Designing a nanobody against an iron-containing redox enzyme family protein

The target, from a Planctomycetota bacterium: MGVTASQIYNRSELTNADTILNQHFLKTLEDEARRHEVFDHPFLIRLSKGVFSEKGVRFAFIQFSKHVRIFTSCLSHLIGMAPDIRDRVVLFDNLNEELGGGQLSHSHYMLYLRMMGSMGISNEEIERTPMLTSMELLNDGLRQAVQRSFTSGLSWLGIGGELTIPNNFPYLAQGLRRTFAQLDMGFFEHHGEVDQGHSDDSNLLLAMQIKEHADRTLIRSEVLKSLFLRAAVWKEIDENAARM

The starting nanobody: QVQLVESGGGLVQAGGSLRLSCAASGRTLSTYTMGWFRQAQGKEREFVATIRAKSGSTYYTNSVKGRFTISRDDATNTVYLQMNSLKPEDTAIYYCAAGRQPATVRGFDPDLAEYWGQGTQVTVSS

Co-folded model of the target and the binder:
Amino acid sequence: MGVTASQIYNRSELTNADTILNQHFLKTLEDEARRHEVFDHPFLIRLSKGVFSEKGVRFAFIQFSKHVRIFTSCLSHLIGMAPDIRDRVVLFDNLNEELGGGQLSHSHYMLYLRMMGSMGISNEEIERTPMLTSMELLNDGLRQAVQRSFTSGLSWLGIGGELTIPNNFPYLAQGLRRTFAQLDMGFFEHHGEVDQGHSDDSNLLLAMQIKEHADRTLIRSEVLKSLFLRAAVWKEIDENAARM
Amino acid sequence: QVQLVESGGGLVQAGGSLRLSCAASGRTLSTYTMGWFRQAQGKEREFVATIRAKSGSTYYTNSVKGRFTISRDDATNTVYLQMNSLKPEDTAIYYCAAGRQPATVRGFDPDLAEYWGQGTQVTVSS
């Protein structure tokens, strides 16, 4: 069931003057976020050009798996924090898609693991490879944000997170294509325009949470924290992959 | 096996028109950004036009704006370049490309192209 935020909120709520102004604020924040280095990070660009060794690329994707692994648990917790049943319905649609619509083999994490297996990387190898410090900080920050409040968690997962996916994934996919002759690319074939739709829903749900100016300040701060840590992850991955 | 095949090139008088086609086989390219590039003899390959997948947003190099129109037909897995008001400087081999492109790119990064066509010659005589 594909339920969007614009479909589930009534027209008087959607056309409320404060809601429209809040959506304008969030659109402006999106434009600011898209100029952040994380969207076209030097690591991603170099990866897409084939700069790294096979060992370096394997390491990078093991590290990225550590974030992919926790996404659905963080989204589940966010749903539990939602103040309105309508917010839960919208976010459940996202979670259901991430979990493969109830088909485990189609869940995004299982697609990722299948891709890793086609690279010759076992689950055991992923488990025994320690997280980089920046990855630990990003994952801990996201977990804390979803526990802190619905607004904070949604800021990290939406503009501070999912907004980057349509920009980052082309680089990641090309890096794999240039490095390995034949891979299971189902993970990347599933992503793209669908992920953009979830970001749009996050914005409308955030707009409903803004009651005063301090909420805008909080949302901006949370978005920037998430983007900063994501950029730090790419930077630390780059430094380590380059030595491999 | 994915193949991109360009057609519709040829010799045309200045001021004339041509429509290039790029037919894809082996995979549906509806989720791919499509682009046209050209390379004149002795010059570097240059970006001409691009059309994004779902949004259908288009971008053009400045020298062709208002004269060239890119379009796509996902039902037939084909992309087109309508070239009007052709000039001798439009003479080049025209290449079709397909690839995933970052959402913020206003064009087509050839380093992110996954597939290229073989090219079709366009010659504009004075």

The site is largely helical. The binder's CDR3 loop lies across target P166, N167, P170, Y171 and Q174, with charged groups around the rim: binder R27, D111 and E114 pair with target E189, K49 and R177, respectively. Numbering is sequential along each chain, and every edit is to the binder. All structures and outcomes here come from computation, not experiment.

Variant 1. What do K54P in CDR2 and A103P in CDR3 do? Prediction: the pair comes out ahead and becomes the working design. Binder P103 trades alanine's backbone hydrogen bond for packing against target N167, while still resting on target P166. Position 54 gives up only a faint contact. Proline may stiffen CDR3 usefully, though neither edit is tested alone.

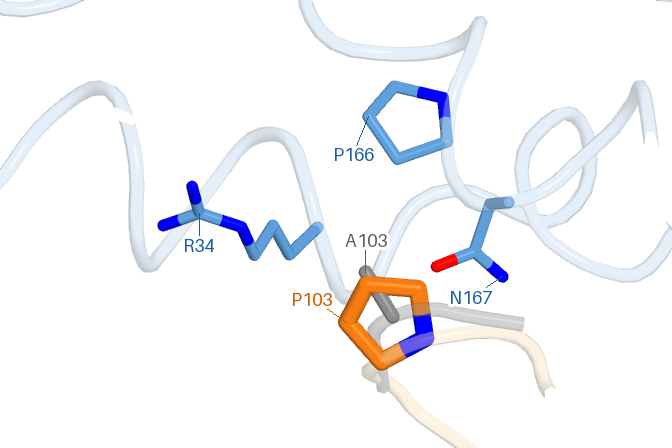
A103P beside target R34, P166 and N167, with the old side chain gray, the new one orange and the target blue. The close-ups each come from a single predicted structure, whose polar contacts are dashed; a bond that most other predictions lack is treated as absent in the text.

Variant 2. How do R27Y, T31V and D111N fare? Prediction: they come out far behind, with no reliable pose. Binder R27 and D111 form salt bridges to target E189 and K49 in the working design, and neutralizing both may cost too much.

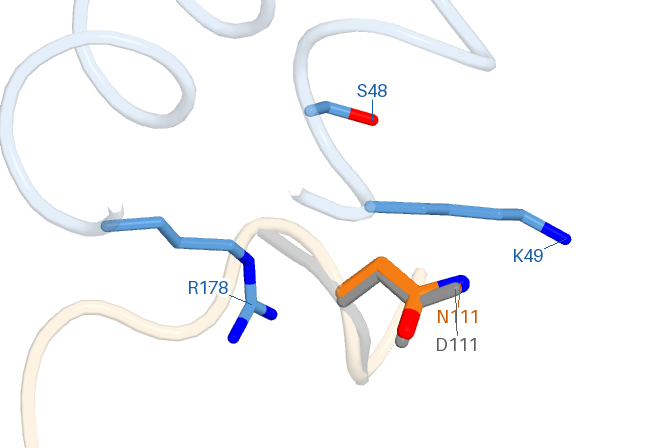
D111N overlaid on the earlier pose, with target S48, K49 and R178.

Variant 3. What about P102Y and L112F? Prediction: this variant lands far behind, without a settled pose. The original residues both nestle against target P170 and Y171, where aromatic rings may be too bulky.

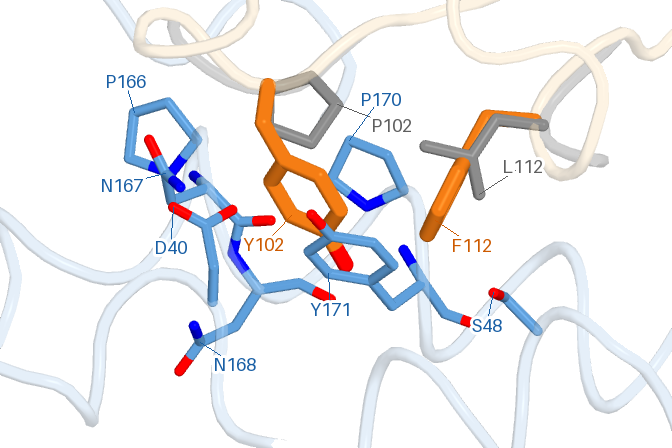
P102Y and L112F overlaid on the earlier pose, around target N167, P170 and Y171.

Variant 4. Where do A53S, R100M and E114W lead? Prediction: the variant comes out ahead, and all its edits carry forward. Binder W114 gives up a salt bridge to target R177 but packs against it and target A173, M185 and E189, with a backbone hydrogen bond to R177 too. Binder M100 keeps target P170 and reaches F169 and F188, while binder S53 makes no lasting contact. Covering this nonpolar patch probably explains the gain.

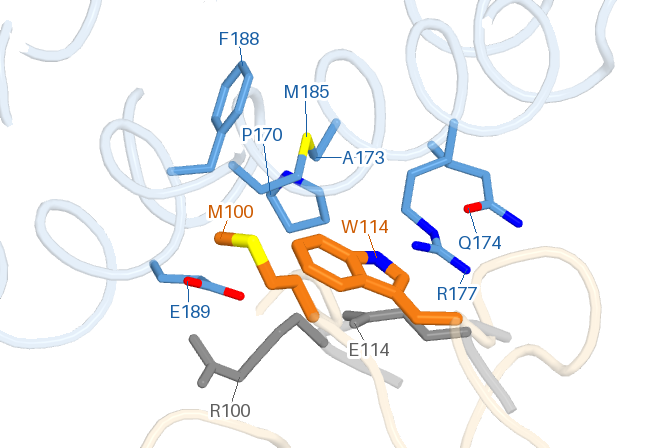
E114W and R100M among target P170, A173, R177, M185 and F188.

Variant 5. What follows from R27L, Y32L, Q101Y and T104N? Prediction: together they fall far behind. The CDR1 leucines lose a salt bridge and a hydrogen bond to target E189, a plausible cause. Binder N104 only brushes target N167, where threonine formed a hydrogen bond, and binder Y101 stays peripheral.

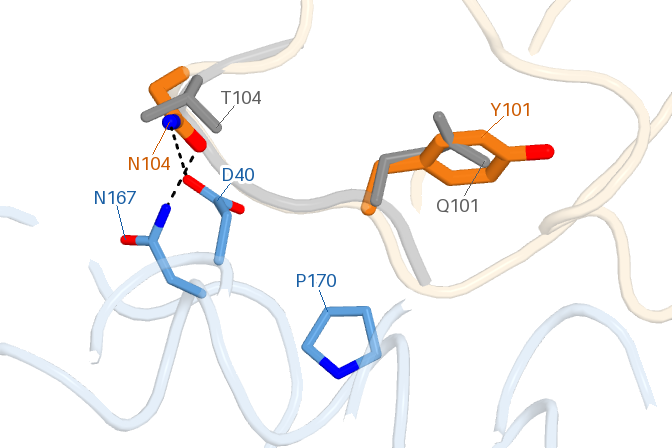
T104N and Q101Y near target D40, N167 and P170.

Variant 6. Do T31I and R106P change anything? Prediction: the variant comes out about level and is not kept. Binder I31 packs against target E189 and E193, which threonine only grazed, yet no clear benefit follows. Position 106 has no steady contact either way.

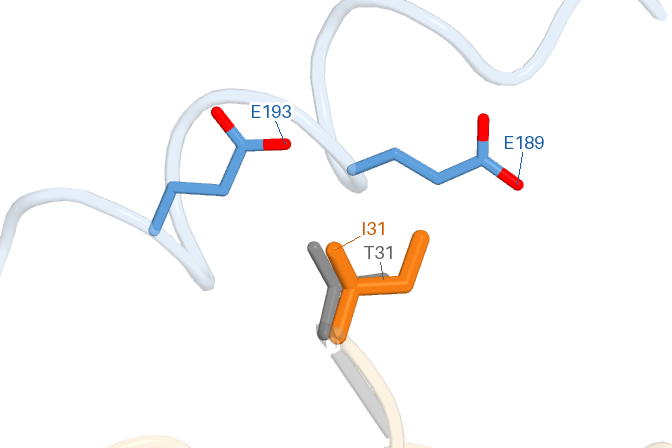
T31I beside target E189 and E193.

Variant 7. How do T104N and D111E compare? Prediction: they finish roughly even with the working design, which stays. Binder N104 preserves the hydrogen bond to target N167. Binder E111 keeps its backbone hydrogen bonds and moves its salt bridge from target K49 to R178, so either acid seems to suit this basic corner.

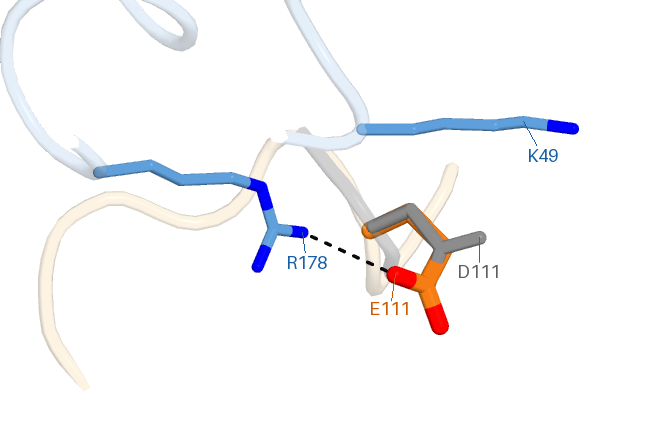
D111E with target K49 and R178.

Variant 8. What happens with Q101D and F108L? Prediction: the pair trails far behind. The pose shifts, and binder M100, P102 and P103 lose packing against target F169, N167 and P166, respectively. Neither edited position touches the target much, so they may matter through the shape of CDR3.

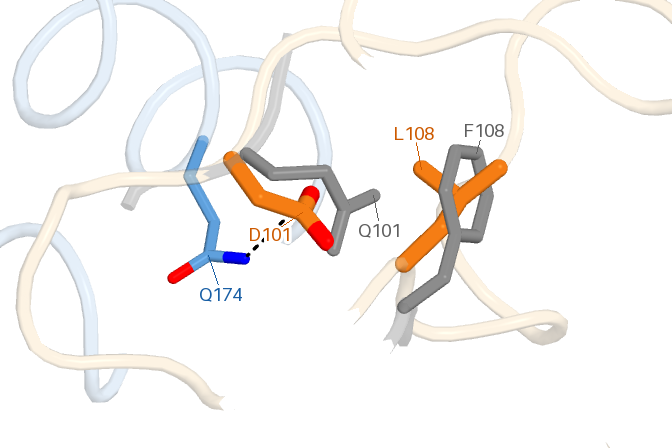
Q101D and F108L near target Q174, with the old binder overlaid on the new pose.

Variant 9. What of Y32V, Q101K, T104N and Y115P? Prediction: the variant comes out far behind, and its pose is uncertain. Valine cannot make tyrosine's hydrogen bond to target E189, and proline may distort the backbone beside binder W114. The cause cannot be pinned on one edit.

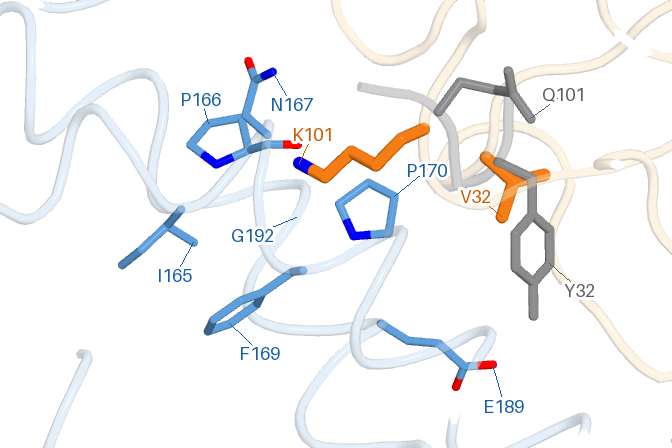
Q101K and Y32V overlaid on the earlier pose, near target P166, P170 and E189.

Variant 10. How do R27S, T31N and P102E turn out? Prediction: they end up far behind. Binder S27 loses the salt bridge to target E189, and binder N31 only skims the surface. Binder E102 gains hydrogen bonds to target N167 and Y171 but no longer packs on P170, and a charge may be ill suited to that snug spot.

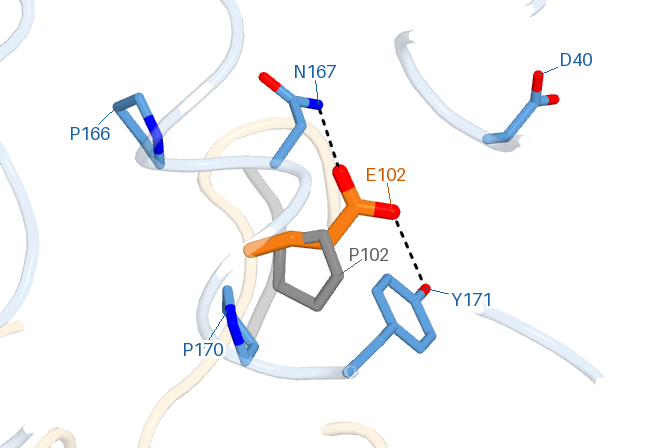
P102E among target N167, P170 and Y171.

Variant 11. What do L29F, Q101D and T104I bring? Prediction: this set comes out far behind, lacking a dependable pose. Isoleucine removes the hydroxyl that can hydrogen-bond to target N167. The other positions have little target contact, so any effect of theirs may be indirect.

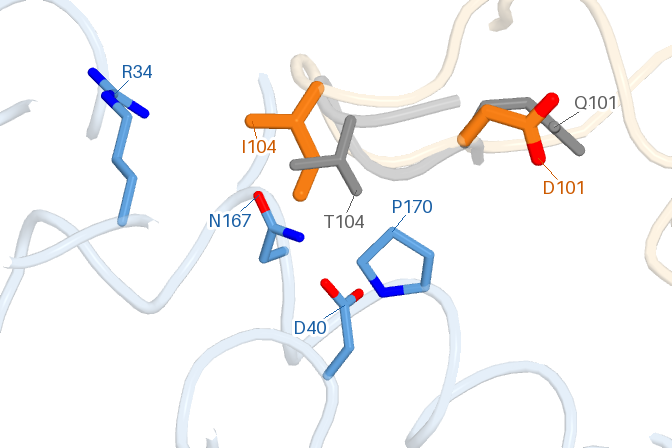
T104I and Q101D overlaid on the earlier pose, with target R34, D40, N167 and P170.

Variant 12. What is the effect of M100G and P103A? Prediction: the pair drops far behind. Glycine has no side chain to cover target F169, P170 and F188. Binder A103 recovers its backbone hydrogen bond to target N167 but gives up proline's packing, suggesting that nonpolar contact and a firm loop matter more.

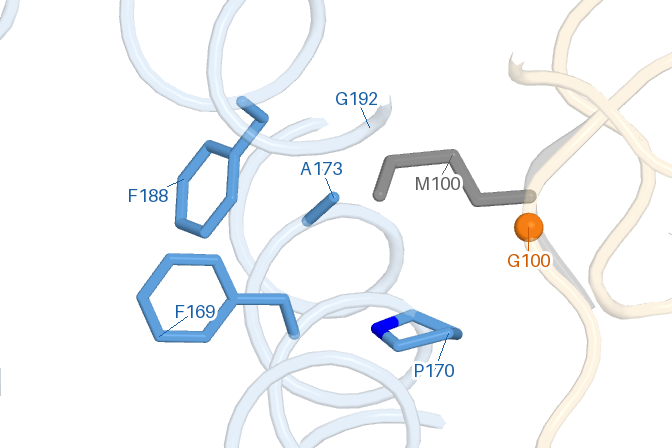
M100G facing target F169, P170 and F188.

Variant 13. Where do D111I and W114Y stand? Prediction: they come out far behind, and no convincing pose emerges. Isoleucine cannot form the salt bridge to target K49, and tyrosine offers a smaller ring to the patch around target A173 and M185. Either could contribute.

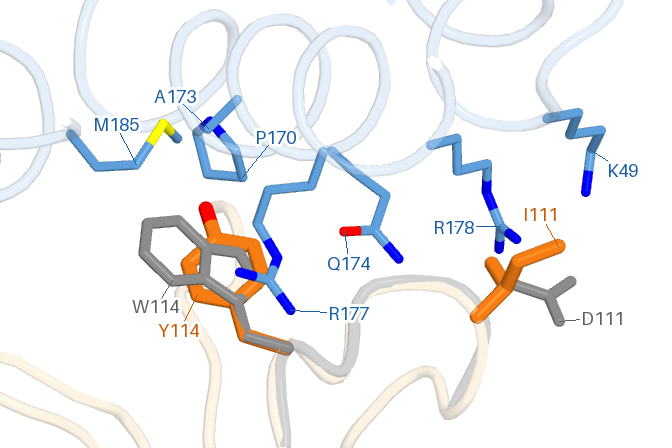
W114Y and D111I overlaid on the earlier pose, with target K49, A173, R177 and M185.

Variant 14. What comes of T31I, P54K, V105H and R106P? Prediction: this combination comes out ahead and becomes the working design. Binder I31 packs on target E189, and the restored K54 lies against the acidic target E193 and D195. Binder H105 hydrogen-bonds to target D40, where valine had no steady contact, and binder S53 now bonds to target E193. Binder P106 stays off the interface. Since T31I and R106P were level in variant 6, the gain probably involves K54, H105 or both.

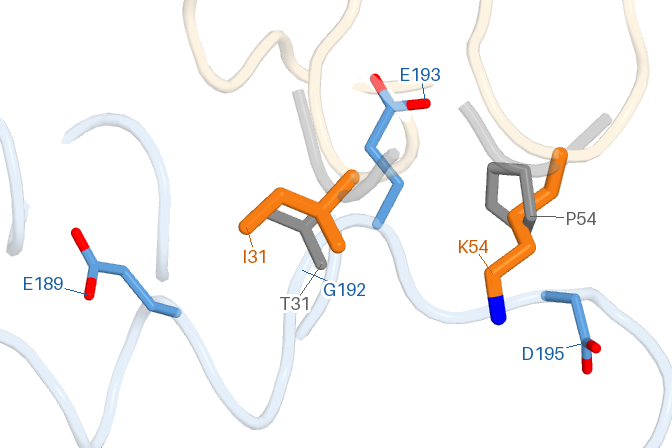
T31I and P54K beside target E189, E193 and D195.

Variant 15. How do R27L, T104D, D111W and L112F do? Prediction: the variant finishes far behind. The salt bridges to target E189 and K49 vanish, although binder W111 packs against target K49 and R178. Binder F112 loses touch with target Q174, and binder D104 sits close to target D40, where like charges probably repel.

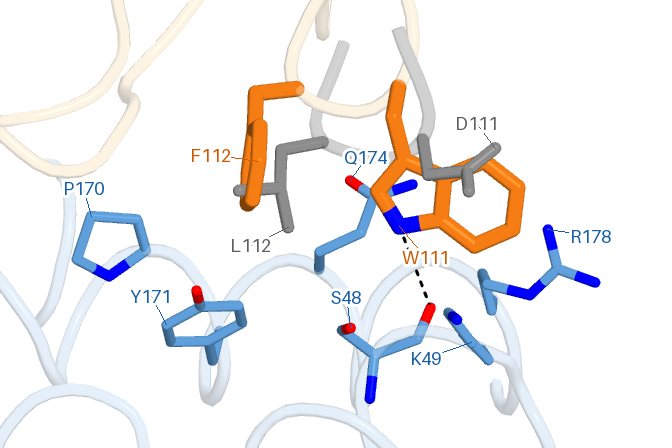
D111W and L112F near target K49, P170, Y171, Q174 and R178.

Variant 16. What about M100V, H105N, L112M and W114Q? Prediction: these come out far behind. Binder V100 no longer reaches target F169, and binder N105 loses the bond to target D40. Binder Q114 holds target R177 but leaves A173, M185 and E189. Binder M112 keeps leucine's contacts, so the other edits are likelier causes.

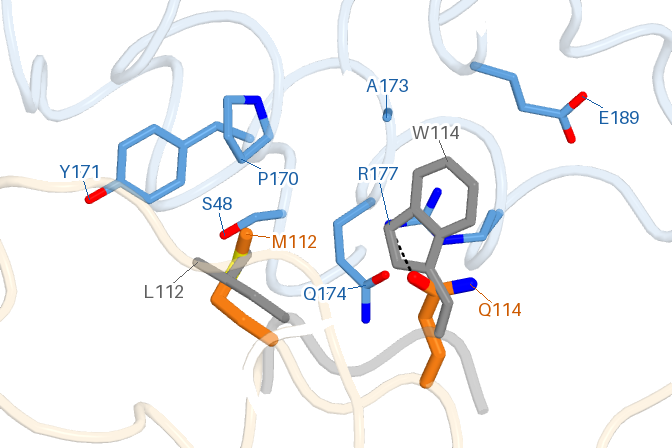
L112M and W114Q among target P170, Y171, A173, Q174 and R177.

Variant 17. What do R52E, M100L and T104G produce? Prediction: the variant comes out behind. Reversing the charge at binder position 52 breaks a salt bridge to target E193, and that residue's hydrogen bonds with binder T33 and S53 go too. Binder L100 misses target F169, while binder G104 loses target R34 and N167.

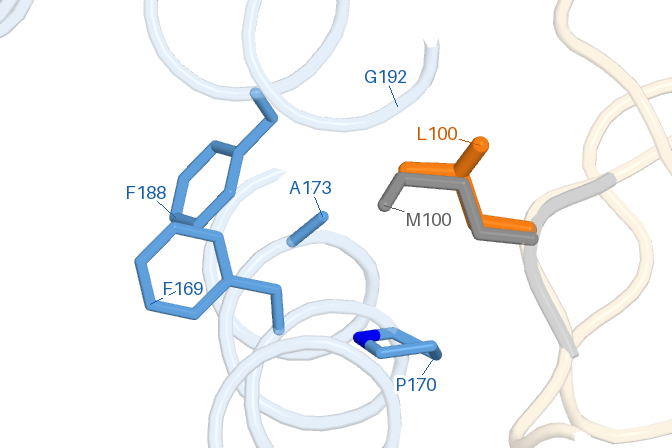
M100L facing target F169, P170 and F188.

The best design overall is variant 14, far ahead of the start in the prediction and with a confidently modelled interface. It carries T31I, A53S, R100M, A103P, V105H, R106P and E114W.

Its sequence: QVQLVESGGGLVQAGGSLRLSCAASGRTLSIYTMGWFRQAQGKEREFVATIRSKSGSTYYTNSVKGRFTISRDDATNTVYLQMNSLKPEDTAIYYCAAGMQPPTHPGFDPDLAWYWGQGTQVTVSS

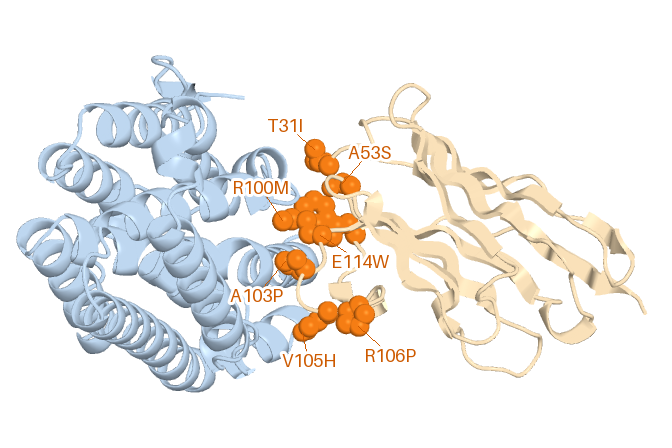
The final complex, with the target pale blue, the binder pale orange and side chains that differ from the start as orange spheres.

What does this target want? Edits came in groups, so the lesson for each position is an inference. At the center, the predictions favor nonpolar CDR3 side chains: methionine at 100 reaching target F169, prolines at 102 and 103 over target P166 to Y171, leucine at 112 and tryptophan at 114 spanning target A173, R177 and M185.

Around the rim, they favor complementary charges and hydrogen bonds. Binder R27 pairs with target E189, and binder R52, S53 and K54 gather at target E193. Position 104 suits threonine or asparagine for target N167, position 105 histidine for target D40, and position 111 an acid for target K49 or R178.

The predictions disfavor variants that neutralize binder positions 27 or 111, shrink the side chain at 100 or 114, put aromatic bulk at 102 and 112, or place an acid facing target D40 or E193. Every variant that replaces binder Q101 also falls far behind, so even a residue with little contact deserves caution.